Client: The target is a DUF1573 domain-containing protein from Lutibacter: MKKQILFSIALFTLIFTACEKKASAKINTTNIETAKERDAKLSLGAPIIEFDQKEYDFGTVTEGEKVQGVFKVTNSGKVDLIITSVKPSCGCTTPEYTKEAIAPGATGEIKFEFNSANRVGKQNKSITVKSNAEKNTEVIRLKGTVIAKS
The starting minibinder is: SYYEAQSYFQNLFDEEPEEGARRLLEAIKNAPSKKEREMYLKVLGQAAKDHADYPEVLALIFQVYREAQ

Here is the predicted structure of the unmutated complex.
Amino acid sequence: MKKQILFSIALFTLIFTACEKKASAKINTTNIETAKERDAKLSLGAPIIEFDQKEYDFGTVTEGEKVQGVFKVTNSGKVDLIITSVKPSCGCTTPEYTKEAIAPGATGEIKFEFNSANRVGKQNKSITVKSNAEKNTEVIRLKGTVIAKS
Amino acid sequence: SYYEAQSYFQNLFDEEPEEGARRLLEAIKNAPSKKEREMYLKVLGQAAKDHADYPEVLALIFQVYREAQ
Repeated sequence: MKKQILFSIALFTLIFTACEKKASAKINTTNIETAKERDAKLSLGAPIIEFDQKEYDFGTVTEGEKVQGVFKVTNSGKVDLIITSVKPSCGCTTPEYTKEAIAPGATGEIKFEFNSANRVGKQNKSITVKSNAEKNTEVIRLKGTVIAKS
Repeated sequence: SYYEAQSYFQNLFDEEPEEGARRLLEAIKNAPSKKEREMYLKVLGQAAKDHADYPEVLALIFQVYREAQ
């Protein structure tokens, strides 16, 4: 009788302790999960920016033609990629780019228009791309030849 | 030719503006005729137009103008 009462008290204490652990673990698990989510996002590192090509060859165009093209940008990282700026080396090139965050595995775009007016000859123009990637500065290029109007 | 000079310096000013400024100043100073000097000054003027929104490059271009006087 005393042993069974003591066993029942210990079993009740064990159940009550498990219930408190569950409640504490639920509360602590919620806080730990929120902190773990923040820590996991930080531990995933920076996003990884990848280009389908880093050089766009527009071939040969006649002076005065406008050349349009696209660089495809893929985020191969585990954190959202944000393109923060796209700056050509001269005012001859007008860029447009994906302003929204590029999710892991998703693809964005850097579009450009090159104005060939007054630029006869070989062309090799840089476009500087800045982002939140670990390598935060990338250079892509436009290449081609502009021939004079006849 | 003018087009060869223009393309050469355009690419330098776009990619290596300090080198472009140094070499264009040298070309202006060493120009064998008034016609060739004016050609290089035209190239310099186009570089200024191409870099209107690039104040560091414009500063180099203006320094070339000043030193070529």

Consultant: All structures and binding outcomes here are computed, not measured.

Client: What do binder mutations Y3F, Q10A, N11D and E15F do?

Consultant: Together they are predicted to be harmful. In the starting design, Asn11 hydrogen-bonds to target Lys122 and Lys125, while binder Glu15 bonds to target Ser89 and Ser126 and pairs with Arg141. Phenylalanine cannot replace those glutamate bonds, but the candidate has no reliable pose, so blame is uncertain.

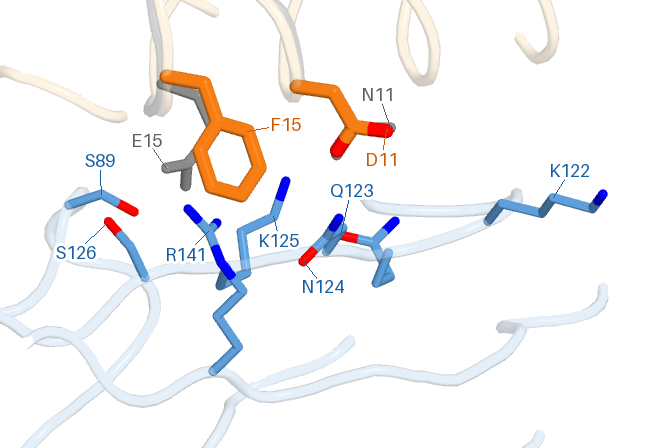
E15F and N11D overlaid on the earlier pose near target Lys125 and Arg141, with old side chains gray, new ones orange and target residues blue. In every panel, a dashed line is a polar contact in that particular model; a bond that most other predictions lack is treated as absent in the text.

Client: What about Q6R, D14E, E15N and D53N?

Consultant: The calculation strongly disfavors them. Binder Asp14 and Glu15 form salt bridges with target Arg119, Lys125 and Arg141. Lengthening one acid and neutralizing the other may spoil that match, and no dependable placement emerges.

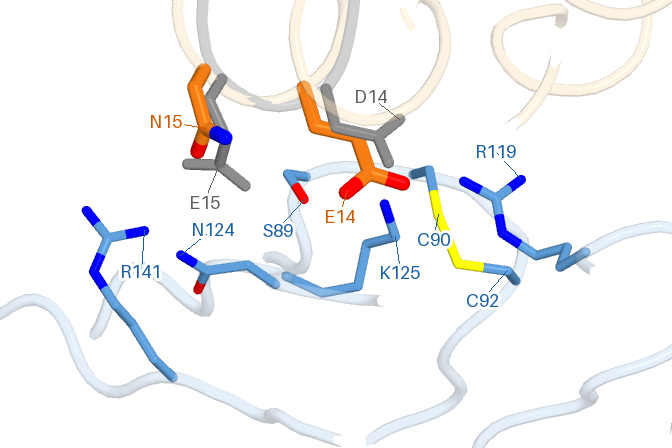
E15N and D14E overlaid on the earlier pose near target Arg119, Lys125 and Arg141.

Client: And Q6R with Q10E?

Consultant: This pair is predicted to be damaging. Binder Gln6 grazes target Asn118, while binder Gln10 bonds to that residue's backbone. Glutamate lacks the amide's hydrogen-bond donor, but the unresolved pose leaves the cause open.

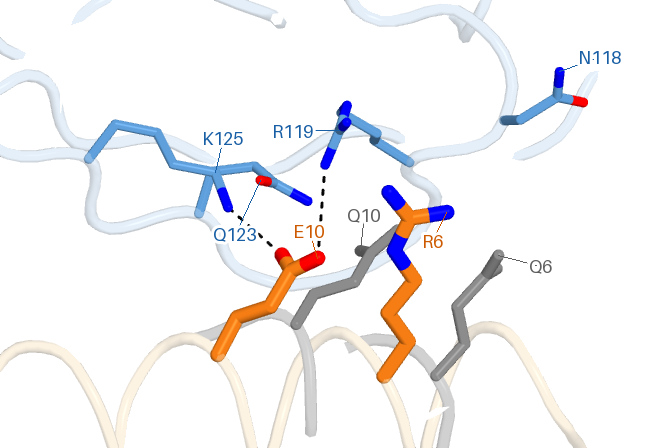
Q10E and Q6R beside target Asn118 and Arg119.

Client: How does Q10L fare?

Consultant: It is predicted to be helpful and becomes the baseline. Leucine gives up the hydrogen bond to target Asn118 but still rests against Arg119. The bond thus seems dispensable, and a nonpolar side chain may better suit the arginine's hydrocarbon stem.

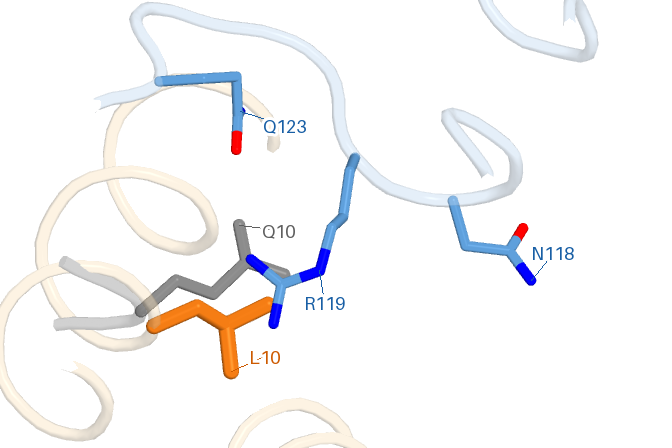
Q10L near target Asn118, Arg119 and Gln123.

Client: What happens with Y3F and E15S?

Consultant: They are predicted to be very harmful. Phenylalanine retains the ring that binder Tyr3 lays against target Val120, whereas serine is probably too short to reproduce glutamate's bonds to target Ser89 and Ser126. That suggests E15S, though the pose is uncertain.

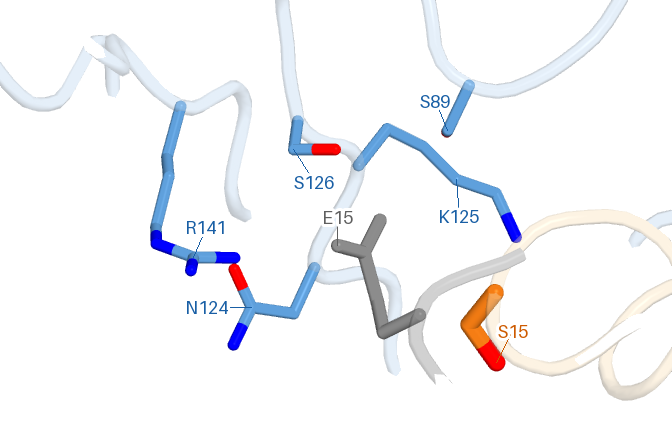
E15S near target Ser89, Ser126 and Arg141.

Client: And L24F with M39D?

Consultant: The pair is predicted to be harmless but brings no gain, so the baseline stays. These positions, on binder helices 2 and 3, make no lasting target contact before or after.

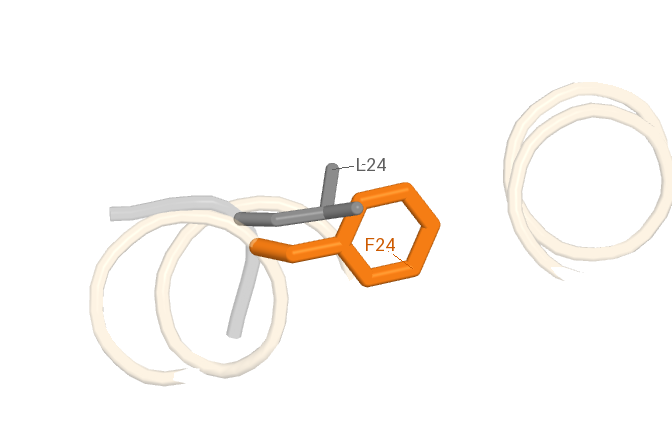
L24F, with no target residue close enough to draw.

Client: What about Q6M and D14Y?

Consultant: They are heavily disfavored by the calculation. Binder Gln6 bonds to the backbone of target Asn118, and binder Asp14 bridges target Arg119 and Lys125. Methionine lacks the amide and tyrosine the charge, which may explain why the candidate finds no settled position.

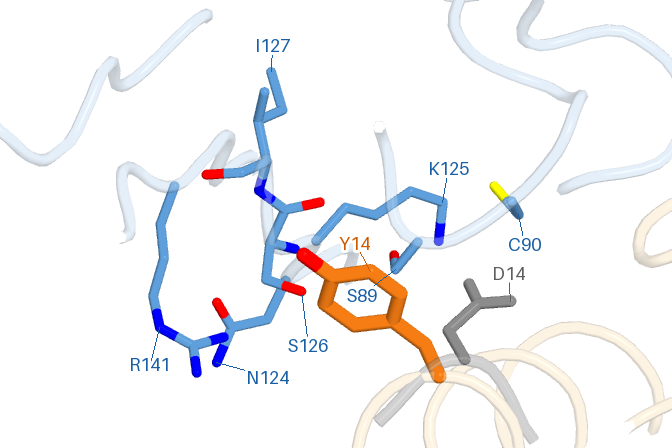
D14Y overlaid on the earlier pose near target Cys90 and Lys125.

Client: How do D14E and Y54L compare?

Consultant: They are predicted to be severely damaging. Binder loop residue Tyr54 lies against target Lys87, Ser89 and Cys90 and bonds to the Pro88 backbone. Leucine has neither ring nor polar group, and the longer acid at binder position 14 may overshoot its partners. No trustworthy pose separates these possibilities.

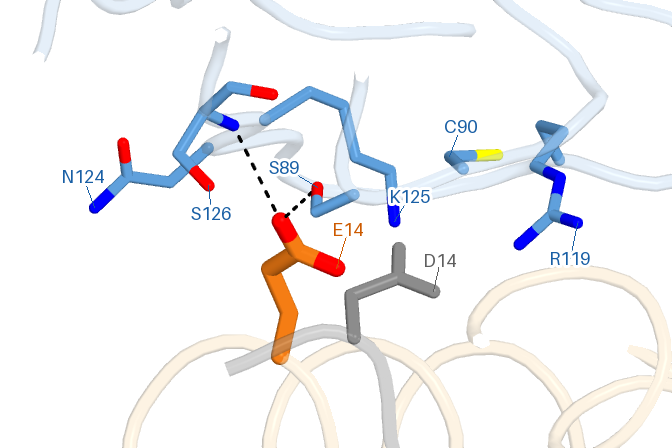
D14E near target Cys90, Arg119 and Lys125.

Client: What about Y3F, L10F, E15K and D50N?

Consultant: The calculation strongly disfavors this set and cannot place it reliably. Binder Asp50, on helix 3, forms a salt bridge with target Arg119. Neutralizing it while reversing the charge at binder position 15 probably suits this positive surface poorly.

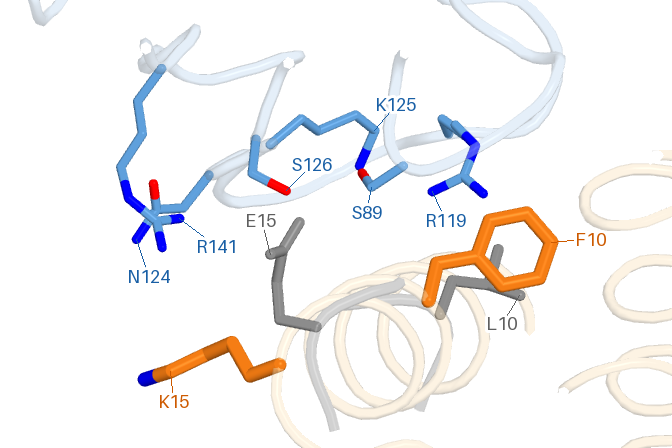
E15K and L10F overlaid on the earlier pose near target Arg119, Lys125 and Arg141.

Client: And K29R, M39D, D53E and Y54H?

Consultant: This combination is predicted to be advantageous, and all four enter the baseline. Binder Glu53 gains a hydrogen bond from its backbone to target Lys87, while histidine preserves the tyrosine's contacts. Binder Glu15 shifts from target Ser89 and Ser126 to Asn124 and Lys125. Binder positions 29 and 39 stay off the interface, and no single mutation can take the credit.

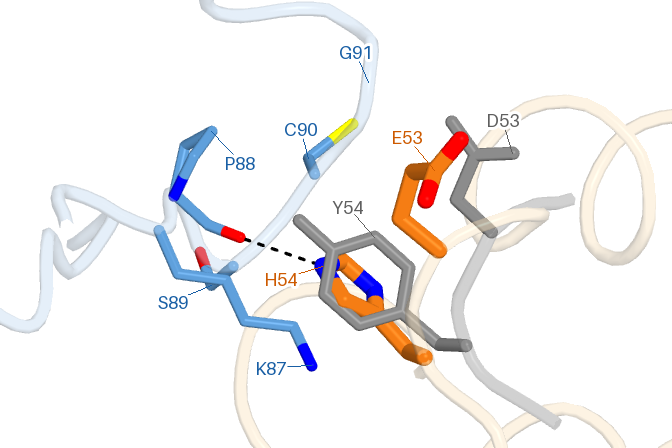
Y54H and D53E beside target Lys87, Pro88 and Ser89.

Client: What do Y3H, L10Q, H51Y and H54Y do?

Consultant: They are predicted to be very harmful, leaving no clear pose. Two restore starting residues, while H51Y puts a larger ring where histidine bonds to the backbone of target Ser89. Crowding there is one possible cause.

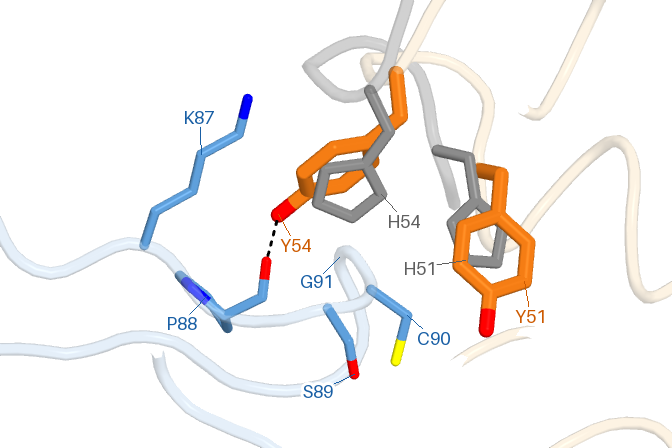
H54Y and H51Y along target Lys87 through Gly91.

Client: How about D14F?

Consultant: It is predicted to be highly damaging. Aspartate sits against target Cys90 and pairs with both Arg119 and Lys125, whereas the phenylalanine candidate has no convincing placement. As a lone mutation, it gives the clearest reason to infer that this spot needs a compact acid.

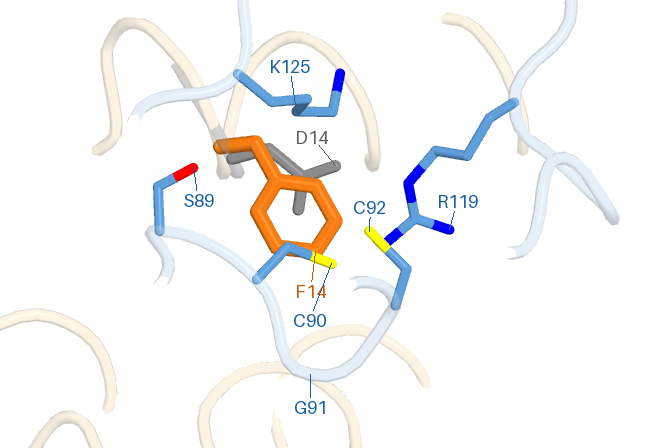
D14F overlaid on the earlier pose near target Cys90, Arg119 and Lys125.

Client: And Y3W with E15Q?

Consultant: They are sharply disfavored by the calculation. Binder Tyr3 now has no persistent contact, but Glu15 pairs with target Lys125. Losing that charge is a plausible cause, though without a firm pose tryptophan's bulk remains another.

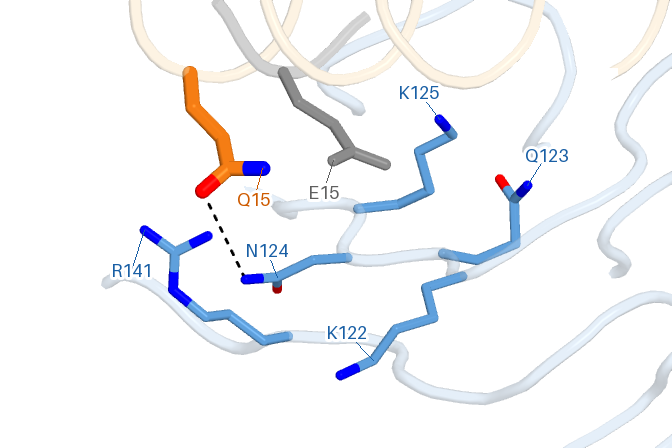
E15Q near target Asn124, Lys125 and Arg141.

Client: What about Y3A and Q6L?

Consultant: The calculation favors them, and both join the baseline. Alanine trims an apparently idle ring, and leucine lies against target Asn118 as glutamine does. Binder Glu15 also returns to target Ser89 and Ser126. Either mutation could account for the gain.

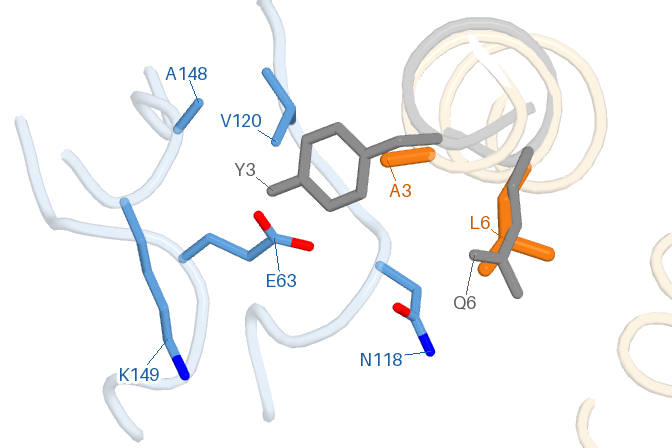
Q6L and Y3A near target Asn118, Val120 and Ala148.

Client: How does S7T fare?

Consultant: It is predicted to be very harmful. Binder Ser7 nestles against target Arg119 and Val120 and bonds to the backbones of Asn118 and Val120. Threonine keeps only the packing on Val120, suggesting that its extra methyl group pushes the hydroxyl out of position.

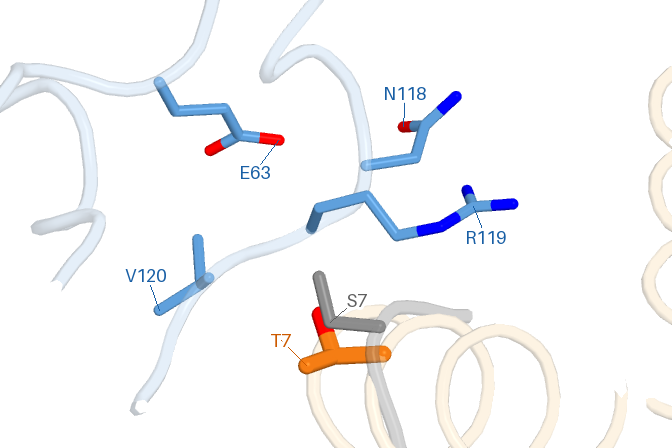
S7T beside target Asn118, Arg119 and Val120.

Client: And N11Q with H54Y?

Consultant: The pair is predicted to be severely damaging. Binder Asn11 bonds to target Gln123, Lys125 and the Val120 backbone, but the longer glutamine only skims the surface, and binder Ser7 loses contacts too. Tyrosine retains histidine's contacts, so N11Q seems the likelier cause.

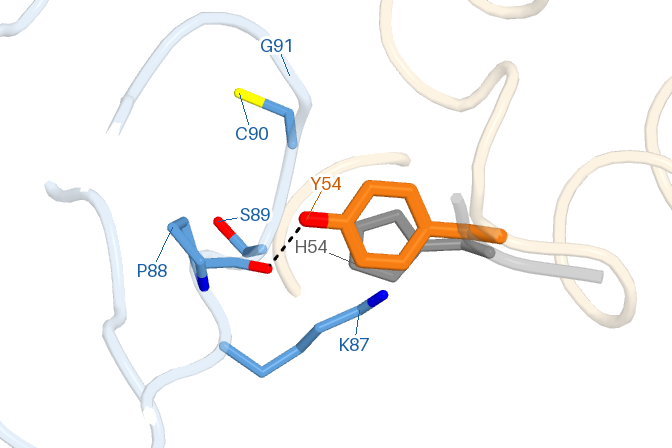
H54Y beside target Lys87, Pro88, Ser89 and Cys90.

Client: What happens with L10V and E15Q?

Consultant: The calculation strongly disfavors them and yields no secure pose. Valine may not reach target Arg119 as leucine does, and glutamine cannot keep glutamate's salt bridge to target Arg141.

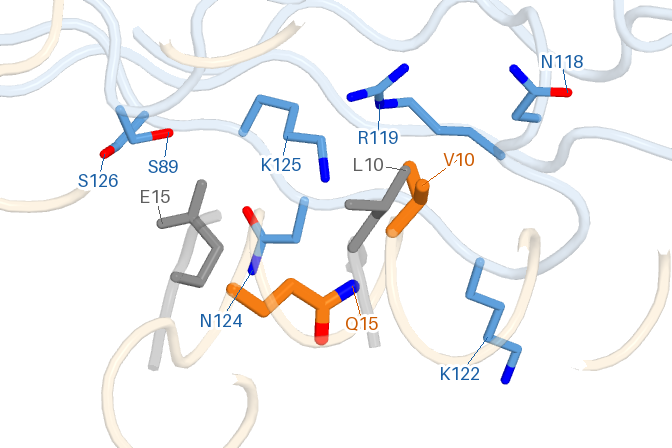
E15Q and L10V near target Ser89, Arg119 and Ser126.

Client: What about N11W and H54F?

Consultant: They are predicted to be highly harmful. Tryptophan may be too bulky for the asparagine's polar niche, and phenylalanine's ring cannot hydrogen-bond to the backbone of target Pro88. With the placement unresolved, both explanations are tentative.

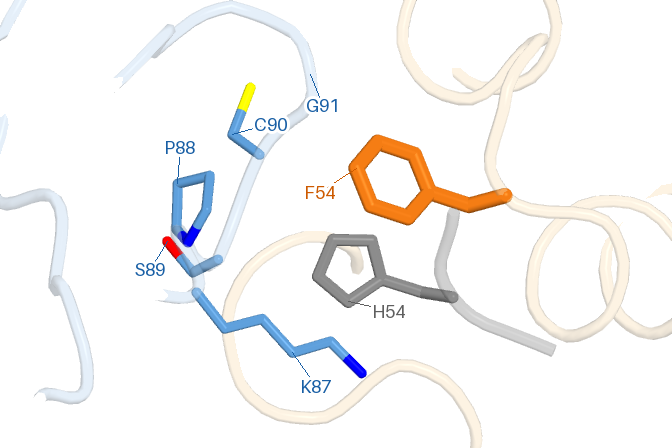
H54F beside target Lys87, Pro88 and Ser89.

Client: Which design comes out best?

Consultant: The one carrying Y3A, Q6L, Q10L, K29R, M39D, D53E and Y54H. The calculation greatly favors it over the start and models its interface with confidence: SYAEALSYFLNLFDEEPEEGARRLLEAIRNAPSKKEREDYLKVLGQAAKDHAEHPEVLALIFQVYREAQ

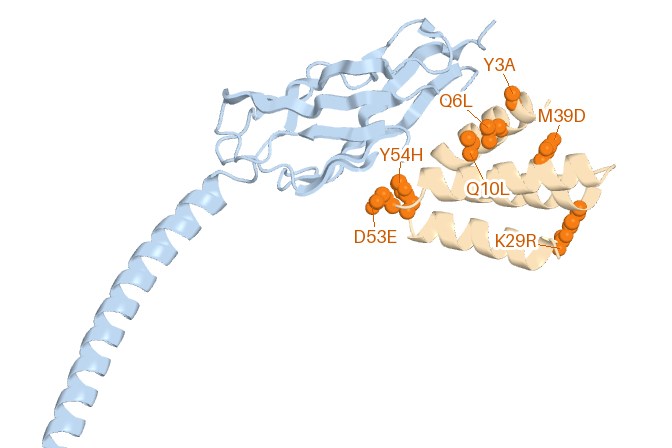
The final complex, with the target pale blue, the binder pale orange and side chains that differ from the start as orange spheres.

Client: What does this target want from a binder?

Consultant: The predictions favor acids facing its positive residues: binder Asp14 between target Arg119 and Lys125, binder Glu15 reaching target Ser89, Ser126 and Arg141, and binder Asp50 beside target Arg119. On helix 1 they also favor small polar side chains, Ser7 and Asn11, that bond to the target backbone, with leucines at 6 and 10 against target Asn118 and Arg119. Histidines at binder positions 51 and 54 cover the target stretch from Lys87 to Cys90.

They disfavor an aromatic at binder position 14 and even one extra methyl at 7. Candidates that enlarge Asn11, lengthen Asp14 or remove Glu15's negative charge all fare poorly too, though always alongside other mutations, so those changes also appear best avoided.